Researcher: Which surface of the target does the binder cover? The target is the preprotein translocase subunit SecB from an unclassified Bacteroidota, and this is the chain as modelled: MAKDKKEENKIFNFQIKSIELIKQNFALPVNQIEAITNFNFNIGLEQKLDHVNKLIIVITHIDIFKTEDLDLKLGSASVACVFTIEKYEEVVQIDKKGITHIEEYITQTLNSISISTTRGVLSQLFRGTFLHNAILPIVNPKSFKTAPIPKDK
The binder is a 68-residue minibinder, and it starts as: NDEQVELDIEALSPRRARVRVRAGDRERAFVVSRSATAAVLRAFTRHRDDVELLLRELESYAVDESDQ

Predicted complex (target, then binder):
């Protein structure tokens, strides 16, 4: 029996409309000869909303470092997952002050999908490159850096 | 030397991306098809110690922005 639920424990139907590799940056020292096999990652998540087209956009920001030298940033990538969601207005609620509210479990689900999607995109992108061994780890969705800034720009 | 070669790839539109290469004080930029961005990264890996070869290969991927 569900407790703590208000009346909004609904299952929302959503789909991925598009997956976009927005930006990439890479740096490699000219004299790096040996294959790099151990990587550290910083994972950031950013959420944007398009109320006109009823889209939720989750951008996964990845920074990649060599484990033995965390001052050496090897690259970064940003991947956008664009979601459509049934009953957008129930999911994305704007209060009288203009503040947007989305239930945490929905945000966590979209973030998890976005990270998994990013892992696949980068895995394919990195084949045949100096990053071929850089695989985004499986992480607990609650341990992510979440939406850093809801700015109007 | 211990200099870095940097590569930036930024989507401009559904079909175009801007590629920038920086090595020391040198910077070159190209517009490529979005479908070529994986090849750009592979060329970067292949030619990391020969910036001139890298730039020559990237120029071969360049598309005209159409100066209509």
């Amino acid at each position: 029996m569900a407790k703590d639920k208000k009346e909004e424990n609904k299952i929302f139907n959503f789909q991925i409309k598009s997956i976009e590799l927005i930006k990439q940056n890479f740096a490699l020292p000219v004299n790096q000869i040996e294959a790099i096999t151990n990587f550290n990652f910083n994972i950031g998540l950013e959420q944007k909303l398009d109320h006109v087209n009823k889209l939720i956009i989750v951008i996964t920001h990845i920074d990649i470092f060599k484990t033995e030298d965390l001052d050496l940033k090897l690259g970064s990538a940003s991947v956008a997952c664009v979601f459509t969601i049934e009953k957008y207005e129930e999911v994305v609620q704007i209060d009288k002050k203009g503040i947007t509210h989305i239930e945490e479990y929905i945000t966590q689900t979209l973030n998890s999908i976005s990270i998994s999607t990013t892992r696949g995109v980068l895995s394919q992108l990195f084949r045949g490159t100096f990053l071929h061994n850089a695989i985004l780890p499986i992480v607990n969705p609650k341990s992510f850096k979440t939406a850093p800034i809801p700015k109007d720009k | 030397n211990d200099e870095q070669v940097e590569l930036d790839i930024e989507a401009l539109s559904p079909r175009r991306a801007r590629v920038r290469v920086r090595a020391g004080d040198r910077e070159r930029a190209f517009v490529v098809s979005r479908s070529a961005t994986a090849a750009v990264l592979r060329a970067f890996t292949r030619h990391r110690d020969d910036v001139e070869l890298l730039l020559r290969e990237l120029e071969s991927y360049a598309v005209d922005e159409s100066d209509q």

Modeller: It covers an exposed strand edge, target E20 to P29, plus the loop just after it and a greasy patch formed by target L125, F126 and F130. The binder's first strand, around residues 4 to 11, pairs with that edge through backbone H-bonds. Its first helix lays L41, F44 and T45 over the patch, and R34 makes a salt bridge with target E20. Every structure and every effect discussed here is a model's prediction; no experiment has tested any of them.

Researcher: Start with I9F. I9 sits on the binder's strand, its backbone paired with target Q24 and its side chain resting on Q24. What does the mutation do?

Modeller: The predicted effect is close to nil, so the starting design remains the current lead. F9 keeps the backbone pairing and the Q24 contact and also reaches target F26. Both side chains are hydrophobic, which may be why the swap is so nearly neutral.

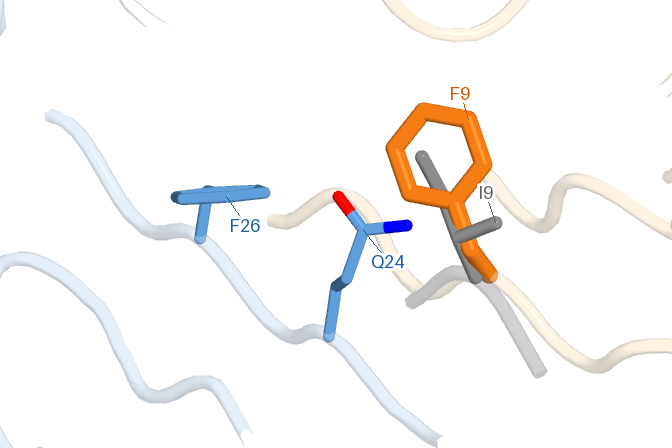
Close-up of I9F near target Q24 and F26, with the old side chain in gray, the new one in orange and the target's residues in blue. The close-ups each come from a single predicted structure, whose polar contacts are dashed; the description keeps to bonds found in a majority of the models.

Researcher: Next is Q4L, near the start of the same strand. Q4 lies against target L28 and P29. How does the mutant fare?

Modeller: It scores far above the starting design and becomes the current lead. L4 covers the same two target residues, while binder D8 loses its packing against target N25. A likely reason is polarity: L28 and P29 are nonpolar, and leucine suits them better than glutamine's polar amide.

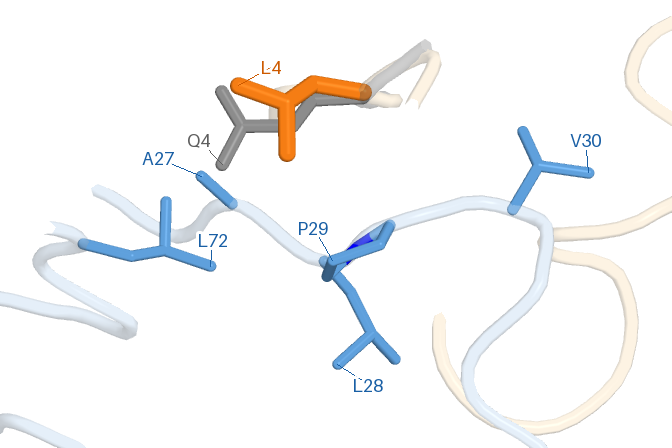
Close-up of Q4L with target A27, L28, P29, V30 and L72.

Researcher: On that lead, take E6Q. E6 is a strand residue whose side chain rests on target A27. Does removing its charge matter?

Modeller: Hardly at all: predicted binding is about as strong as before, and the current lead stays. Q6 rests on A27 just as E6 does. Alanine offers a charged group no partner, so losing the charge probably costs little.

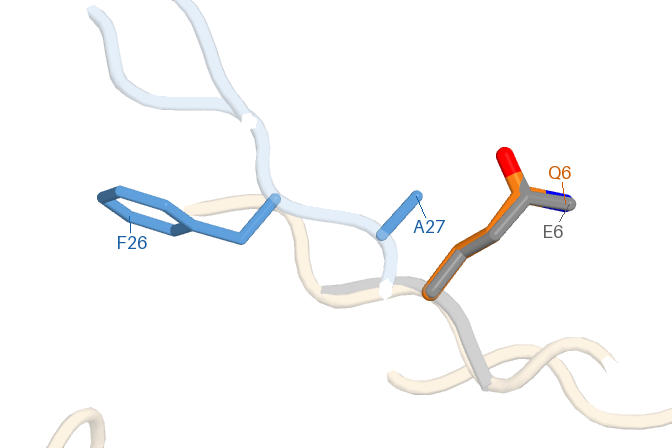
Close-up of E6Q with target F26 and A27.

Researcher: What about V5R? V5 pairs backbone to backbone with target L28, and its side chain has no notable contact.

Modeller: The mutation is predicted to stabilize the complex, and V5R joins Q4L in the current lead. The backbone pairing survives, and R5 now lies along target V30. Nearby, L4 gains contact with A27, while E6 loses A27 and F44 loses both F26 and A27. One plausible inference is that arginine's long carbon chain can cover V30 while its charge stays in water.

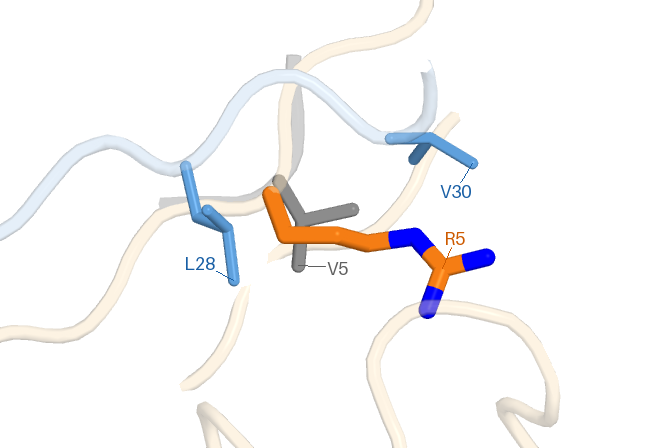
Close-up of V5R with target L28 and V30.

Researcher: Return to position 4 with L4K. L4 now touches target A27, L28 and P29. What does lysine do there?

Modeller: The mutant scores below the current lead, which is kept. K4 makes only glancing contact with A27, L28, P29 and V30. A charged side chain gains little from a nonpolar patch, which probably explains the drop.

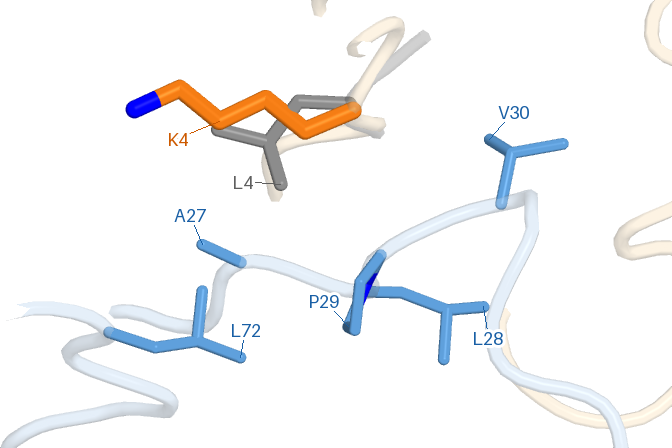
Close-up of L4K with target A27, L28, P29, V30 and L72.

Researcher: Now a triple mutant, E6N+D8G+R48Q. E6 grazes target F26 and A27, D8 H-bonds to N25, and R48, in the loop after the helix, covers L28 and H-bonds to the backbone of Q32.

Modeller: By the model, it is neither more nor less likely to bind, so the current lead stands. N6 grazes the same residues, G8 loses the N25 H-bond, and Q48 keeps L28 but not the bond to Q32. L4 also loses A27 and L28, and F44 loses F130. With so many contacts gone, the level result is not explained by the contacts, and the three mutations can't be judged separately.

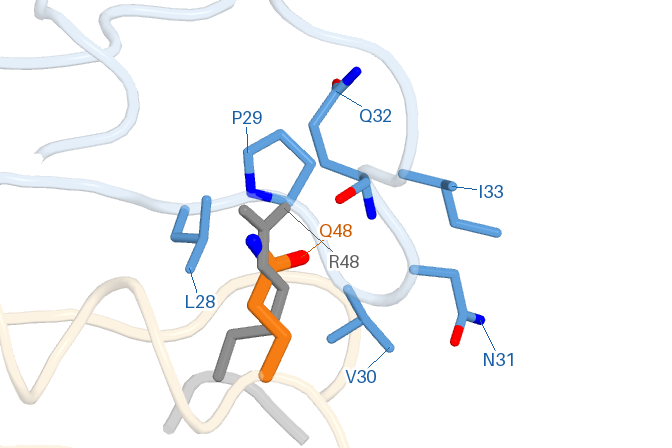
Close-up of R48Q, from the triple mutant, with target L28, P29, V30, N31, Q32 and I33.

Researcher: Move to the helix with L41M. L41 sits in the greasy patch, against target F26, L125, F126 and T129. Can methionine replace it?

Modeller: Predicted binding is much weaker, and the current lead is unchanged. M41 still meets F26, F126 and T129 but loses L125. L4 also drops L28, and R42 trades its H-bond to the backbone of R127 for packing against G128. Methionine is hydrophobic too, so polarity is not the obvious culprit; the lost L125 contact is a plausible one.

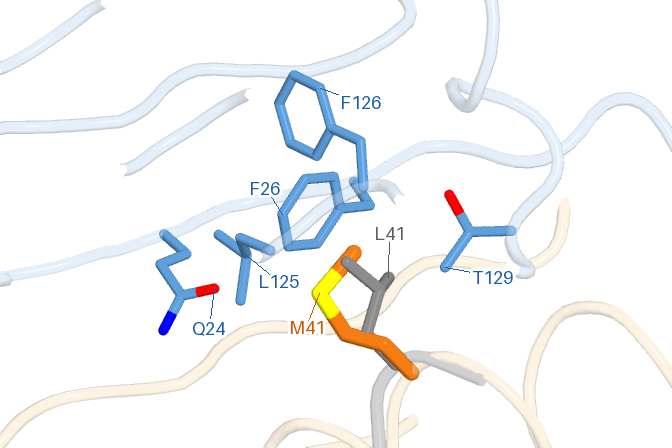
Close-up of L41M with target Q24, F26, L125, F126 and T129.

Researcher: Then I9F+R48A+D49K. I9 pairs with target Q24 and rests on it, R48 covers L28 and H-bonds to the backbone of Q32, and D49 has no steady contact.

Modeller: This mutant scores above the current lead and replaces it. F9 adds F26 to its Q24 contacts, A48 stays on L28 without the Q32 bond, and K49 lies against V30. R34 also gains an H-bond to the backbone of L21, while R42 again swaps its R127 bond for G128. The extra nonpolar contact may help, but I9F alone is neutral in the starting design, and nothing here separates the three contributions.

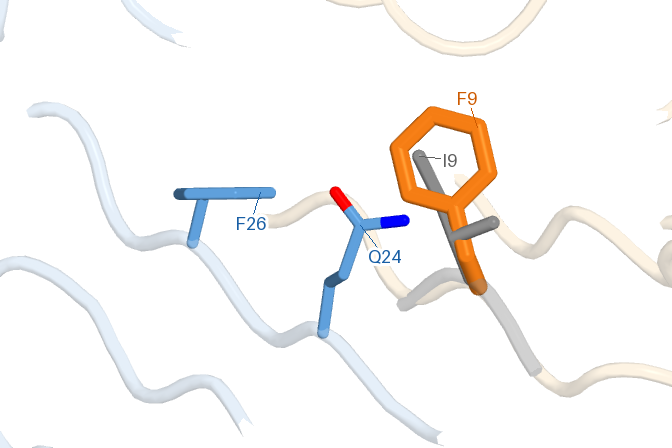
Close-up of I9F, from the triple mutant, with target Q24 and F26.

Researcher: On the new lead, consider L41F+R42T+A48Y. L41 touches target F26, L125, F126 and T129; R42 lies on R127 and G128; A48 covers L28.

Modeller: The predicted effect is neither clearly positive nor clearly negative, and the current lead holds. F41 keeps F26 and L125, loses F126 and T129, and picks up L21 and Q24. T42 only skims the loop at R127 to T129, as a shorter side chain might. Y48 stays on L28 and H-bonds to the backbone of Q32. E6 gains an H-bond to N25 and contact with A27, F9 exchanges F26 for L21, L7 loses F26, and F44 loses L28. Gains and losses may offset one another, but that is only an inference.

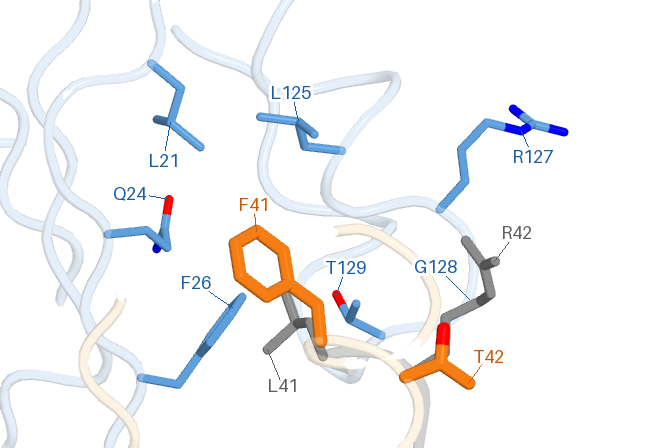
Close-up of L41F and R42T with target L21, Q24, F26, L125, R127, G128 and T129.

Researcher: What of F44W? F44 is on the helix, pressed against target L28 and F130.

Modeller: The mutant is far less likely to bind, by the model, so the current lead remains. The prediction doesn't settle on a reliable placement, which leaves no new contacts to interpret. Tryptophan is aromatic like phenylalanine but larger, so lack of room is a reasonable guess.

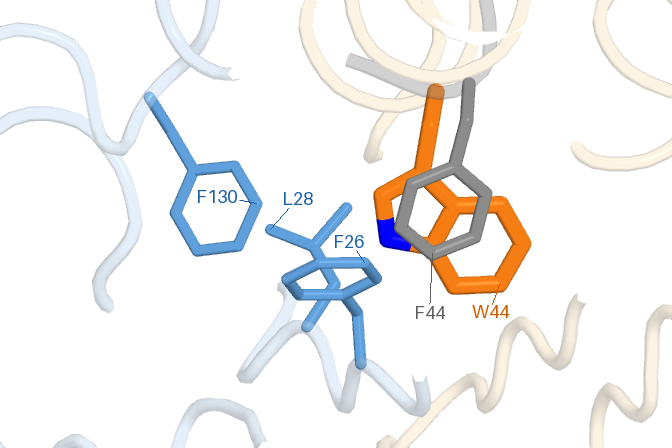
Close-up of F44W with target F26, L28 and F130.

Researcher: Try E6W. In this lead E6 makes only slight contact with target F26 and A27. Does a large aromatic find more to hold?

Modeller: Apparently not: it scores level with the current lead, which stays. W6 has only slight contact with N25 and F26. Its size seems to gain nothing here, perhaps because the side chain finds little target surface to cover.

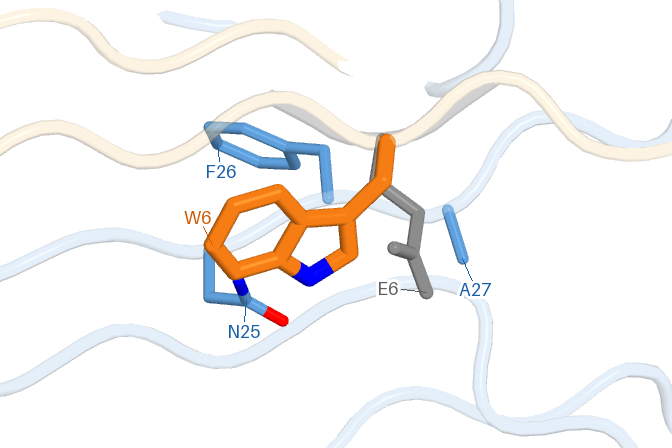
Close-up of E6W with target N25, F26 and A27.

Researcher: And L4W? L4 currently rests on target A27 and P29.

Modeller: That mutation is predicted to destabilize the complex badly, and the current lead is retained. W4 touches more of the target, namely A27, L28, P29 and L72. A38 gains L125, while K49 loses V30. The contact list therefore doesn't explain the fall; tryptophan's bulk may simply suit the site poorly.

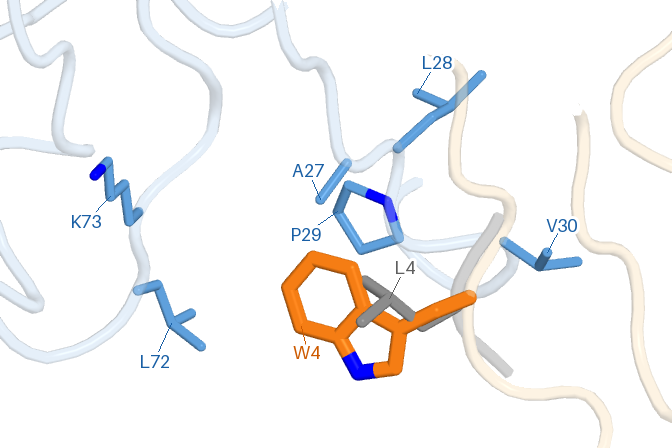
Close-up of L4W with target A27, L28, P29, V30, L72 and K73.

Researcher: Then the much subtler L4I, same position, same A27 and P29 contacts to begin with.

Modeller: Predicted binding is weaker, though not drastically so, and the lead is unchanged. I4 meets the same A27 and P29, and D2 even gains an H-bond to target Q32. The contacts don't account for the loss. Isoleucine matches leucine in size and polarity, so the difference may lie in its branched shape.

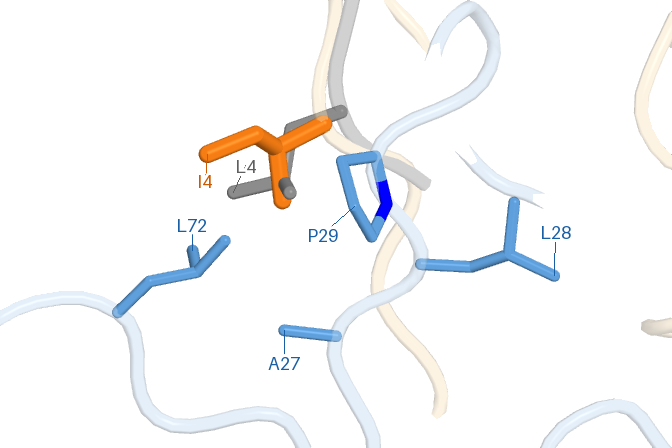
Close-up of L4I with target A27, L28, P29 and L72.

Researcher: Position 5 again, with R5Y. R5 pairs with the backbone of target L28 and lies along V30.

Modeller: The mutant scores far below the current lead, which stays in place. Y5 keeps both the L28 pairing and the V30 contact, so the contacts offer no explanation. What disappears is the positive charge, and that may matter, but the model doesn't show how.

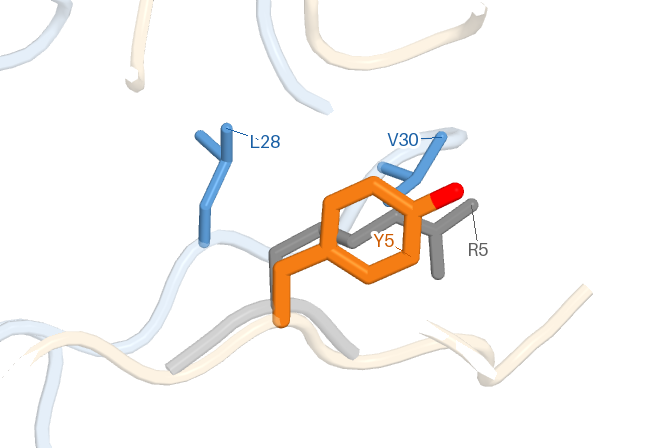
Close-up of R5Y with target L28 and V30.

Researcher: Now L7I+E10K+L41Y. L7 pairs with target F26 and rests on it, E10 grazes I22, and L41 has its usual F26, L125, F126 and T129.

Modeller: The predicted effect is strongly negative, and the current lead survives. I7 keeps its F26 contacts, K10 has no steady contact, and Y41 holds only F26 and T129. D8 loses its H-bond to N25, F9 loses F26, and R34 loses its bond to the L21 backbone; E6 gains A27 and R42 regains its bond to the R127 backbone. Tyrosine's polar hydroxyl may sit poorly in the greasy patch, but the group can't assign blame.

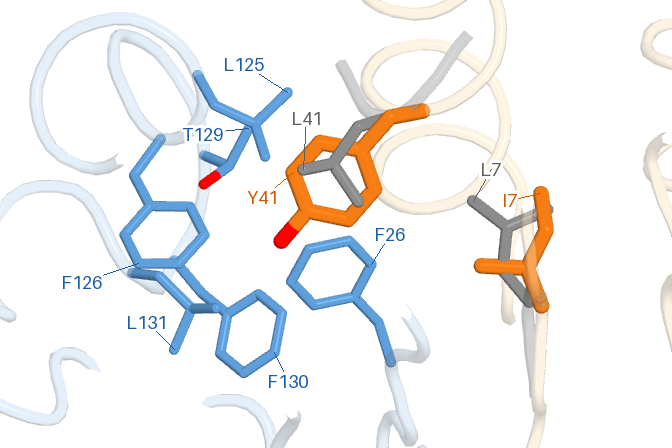
Close-up of L41Y and L7I with target F26, L125, F126, T129, F130 and L131.

Researcher: What happens with D8T+F9I+A48P? D8 H-bonds to target N25 and rests on it, F9 pairs with Q24 and covers Q24 and F26, and A48 covers L28.

Modeller: It scores below the current lead, which is kept. T8 retains the N25 H-bond but not the packing, I9 loses F26, and P48 leaves L28 for a slight touch on V30. R34, T45 and K49 lose their contacts with L21, F130 and V30, while L4 gains L72, E6 gains A27 and E10 gains K23. Reduced nonpolar contact is a plausible cause, though the three mutations remain entangled.

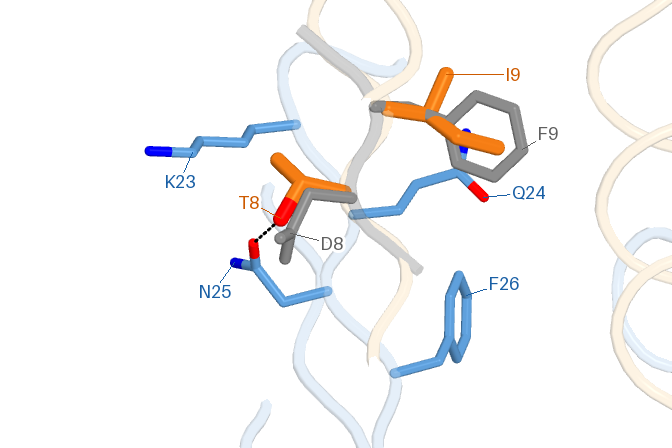
Close-up of F9I and D8T with target K23, Q24, N25 and F26.

Researcher: Which design comes out best overall, and what does it carry?

Modeller: The best is the current lead, with Q4L+V5R+I9F+R48A+D49K. It scores far above the starting design, and its interface is predicted with confidence. Its full sequence is: NDELRELDFEALSPRRARVRVRAGDRERAFVVSRSATAAVLRAFTRHAKDVELLLRELESYAVDESDQ

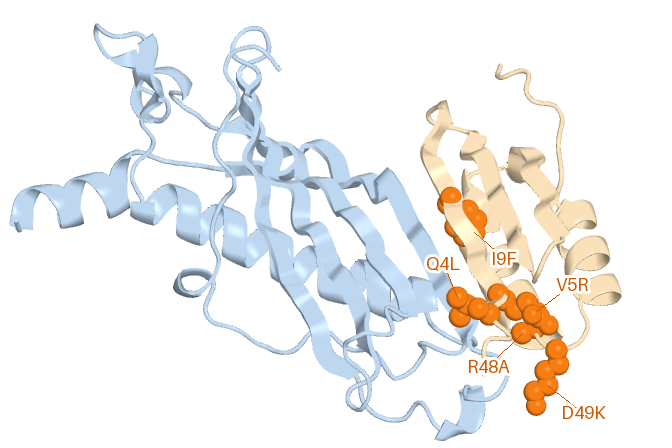
The whole final complex, target in pale blue and binder in pale orange, with the side chains that differ from the start as orange spheres.

Researcher: So what does this target want from a binder?

Modeller: The predictions favor a strand paired along target E20 to V30 and a helix with nonpolar side chains on the patch beside it. Position 4 wants leucine: glutamine, lysine, isoleucine and tryptophan all score lower. Position 5 favors arginine over valine and, by a wide margin, tyrosine. Position 41 wants a nonpolar side chain that reaches L125; leucine does, phenylalanine is tolerated in a group, and methionine should be avoided, as should tyrosine, more tentatively. Position 44 should stay phenylalanine rather than tryptophan.

Elsewhere there is more freedom or more doubt. Position 6 accepts glutamate, glutamine or tryptophan with little change. Position 9 takes isoleucine or phenylalanine, with phenylalanine part of the best design. Alanine at 48 and lysine at 49 also belong to that design, but their separate value is unknown, and proline at 48 appears only in a weaker group. The safest reading is to match nonpolar surface with nonpolar side chains of the right size, and not to assume that more contact means stronger predicted binding.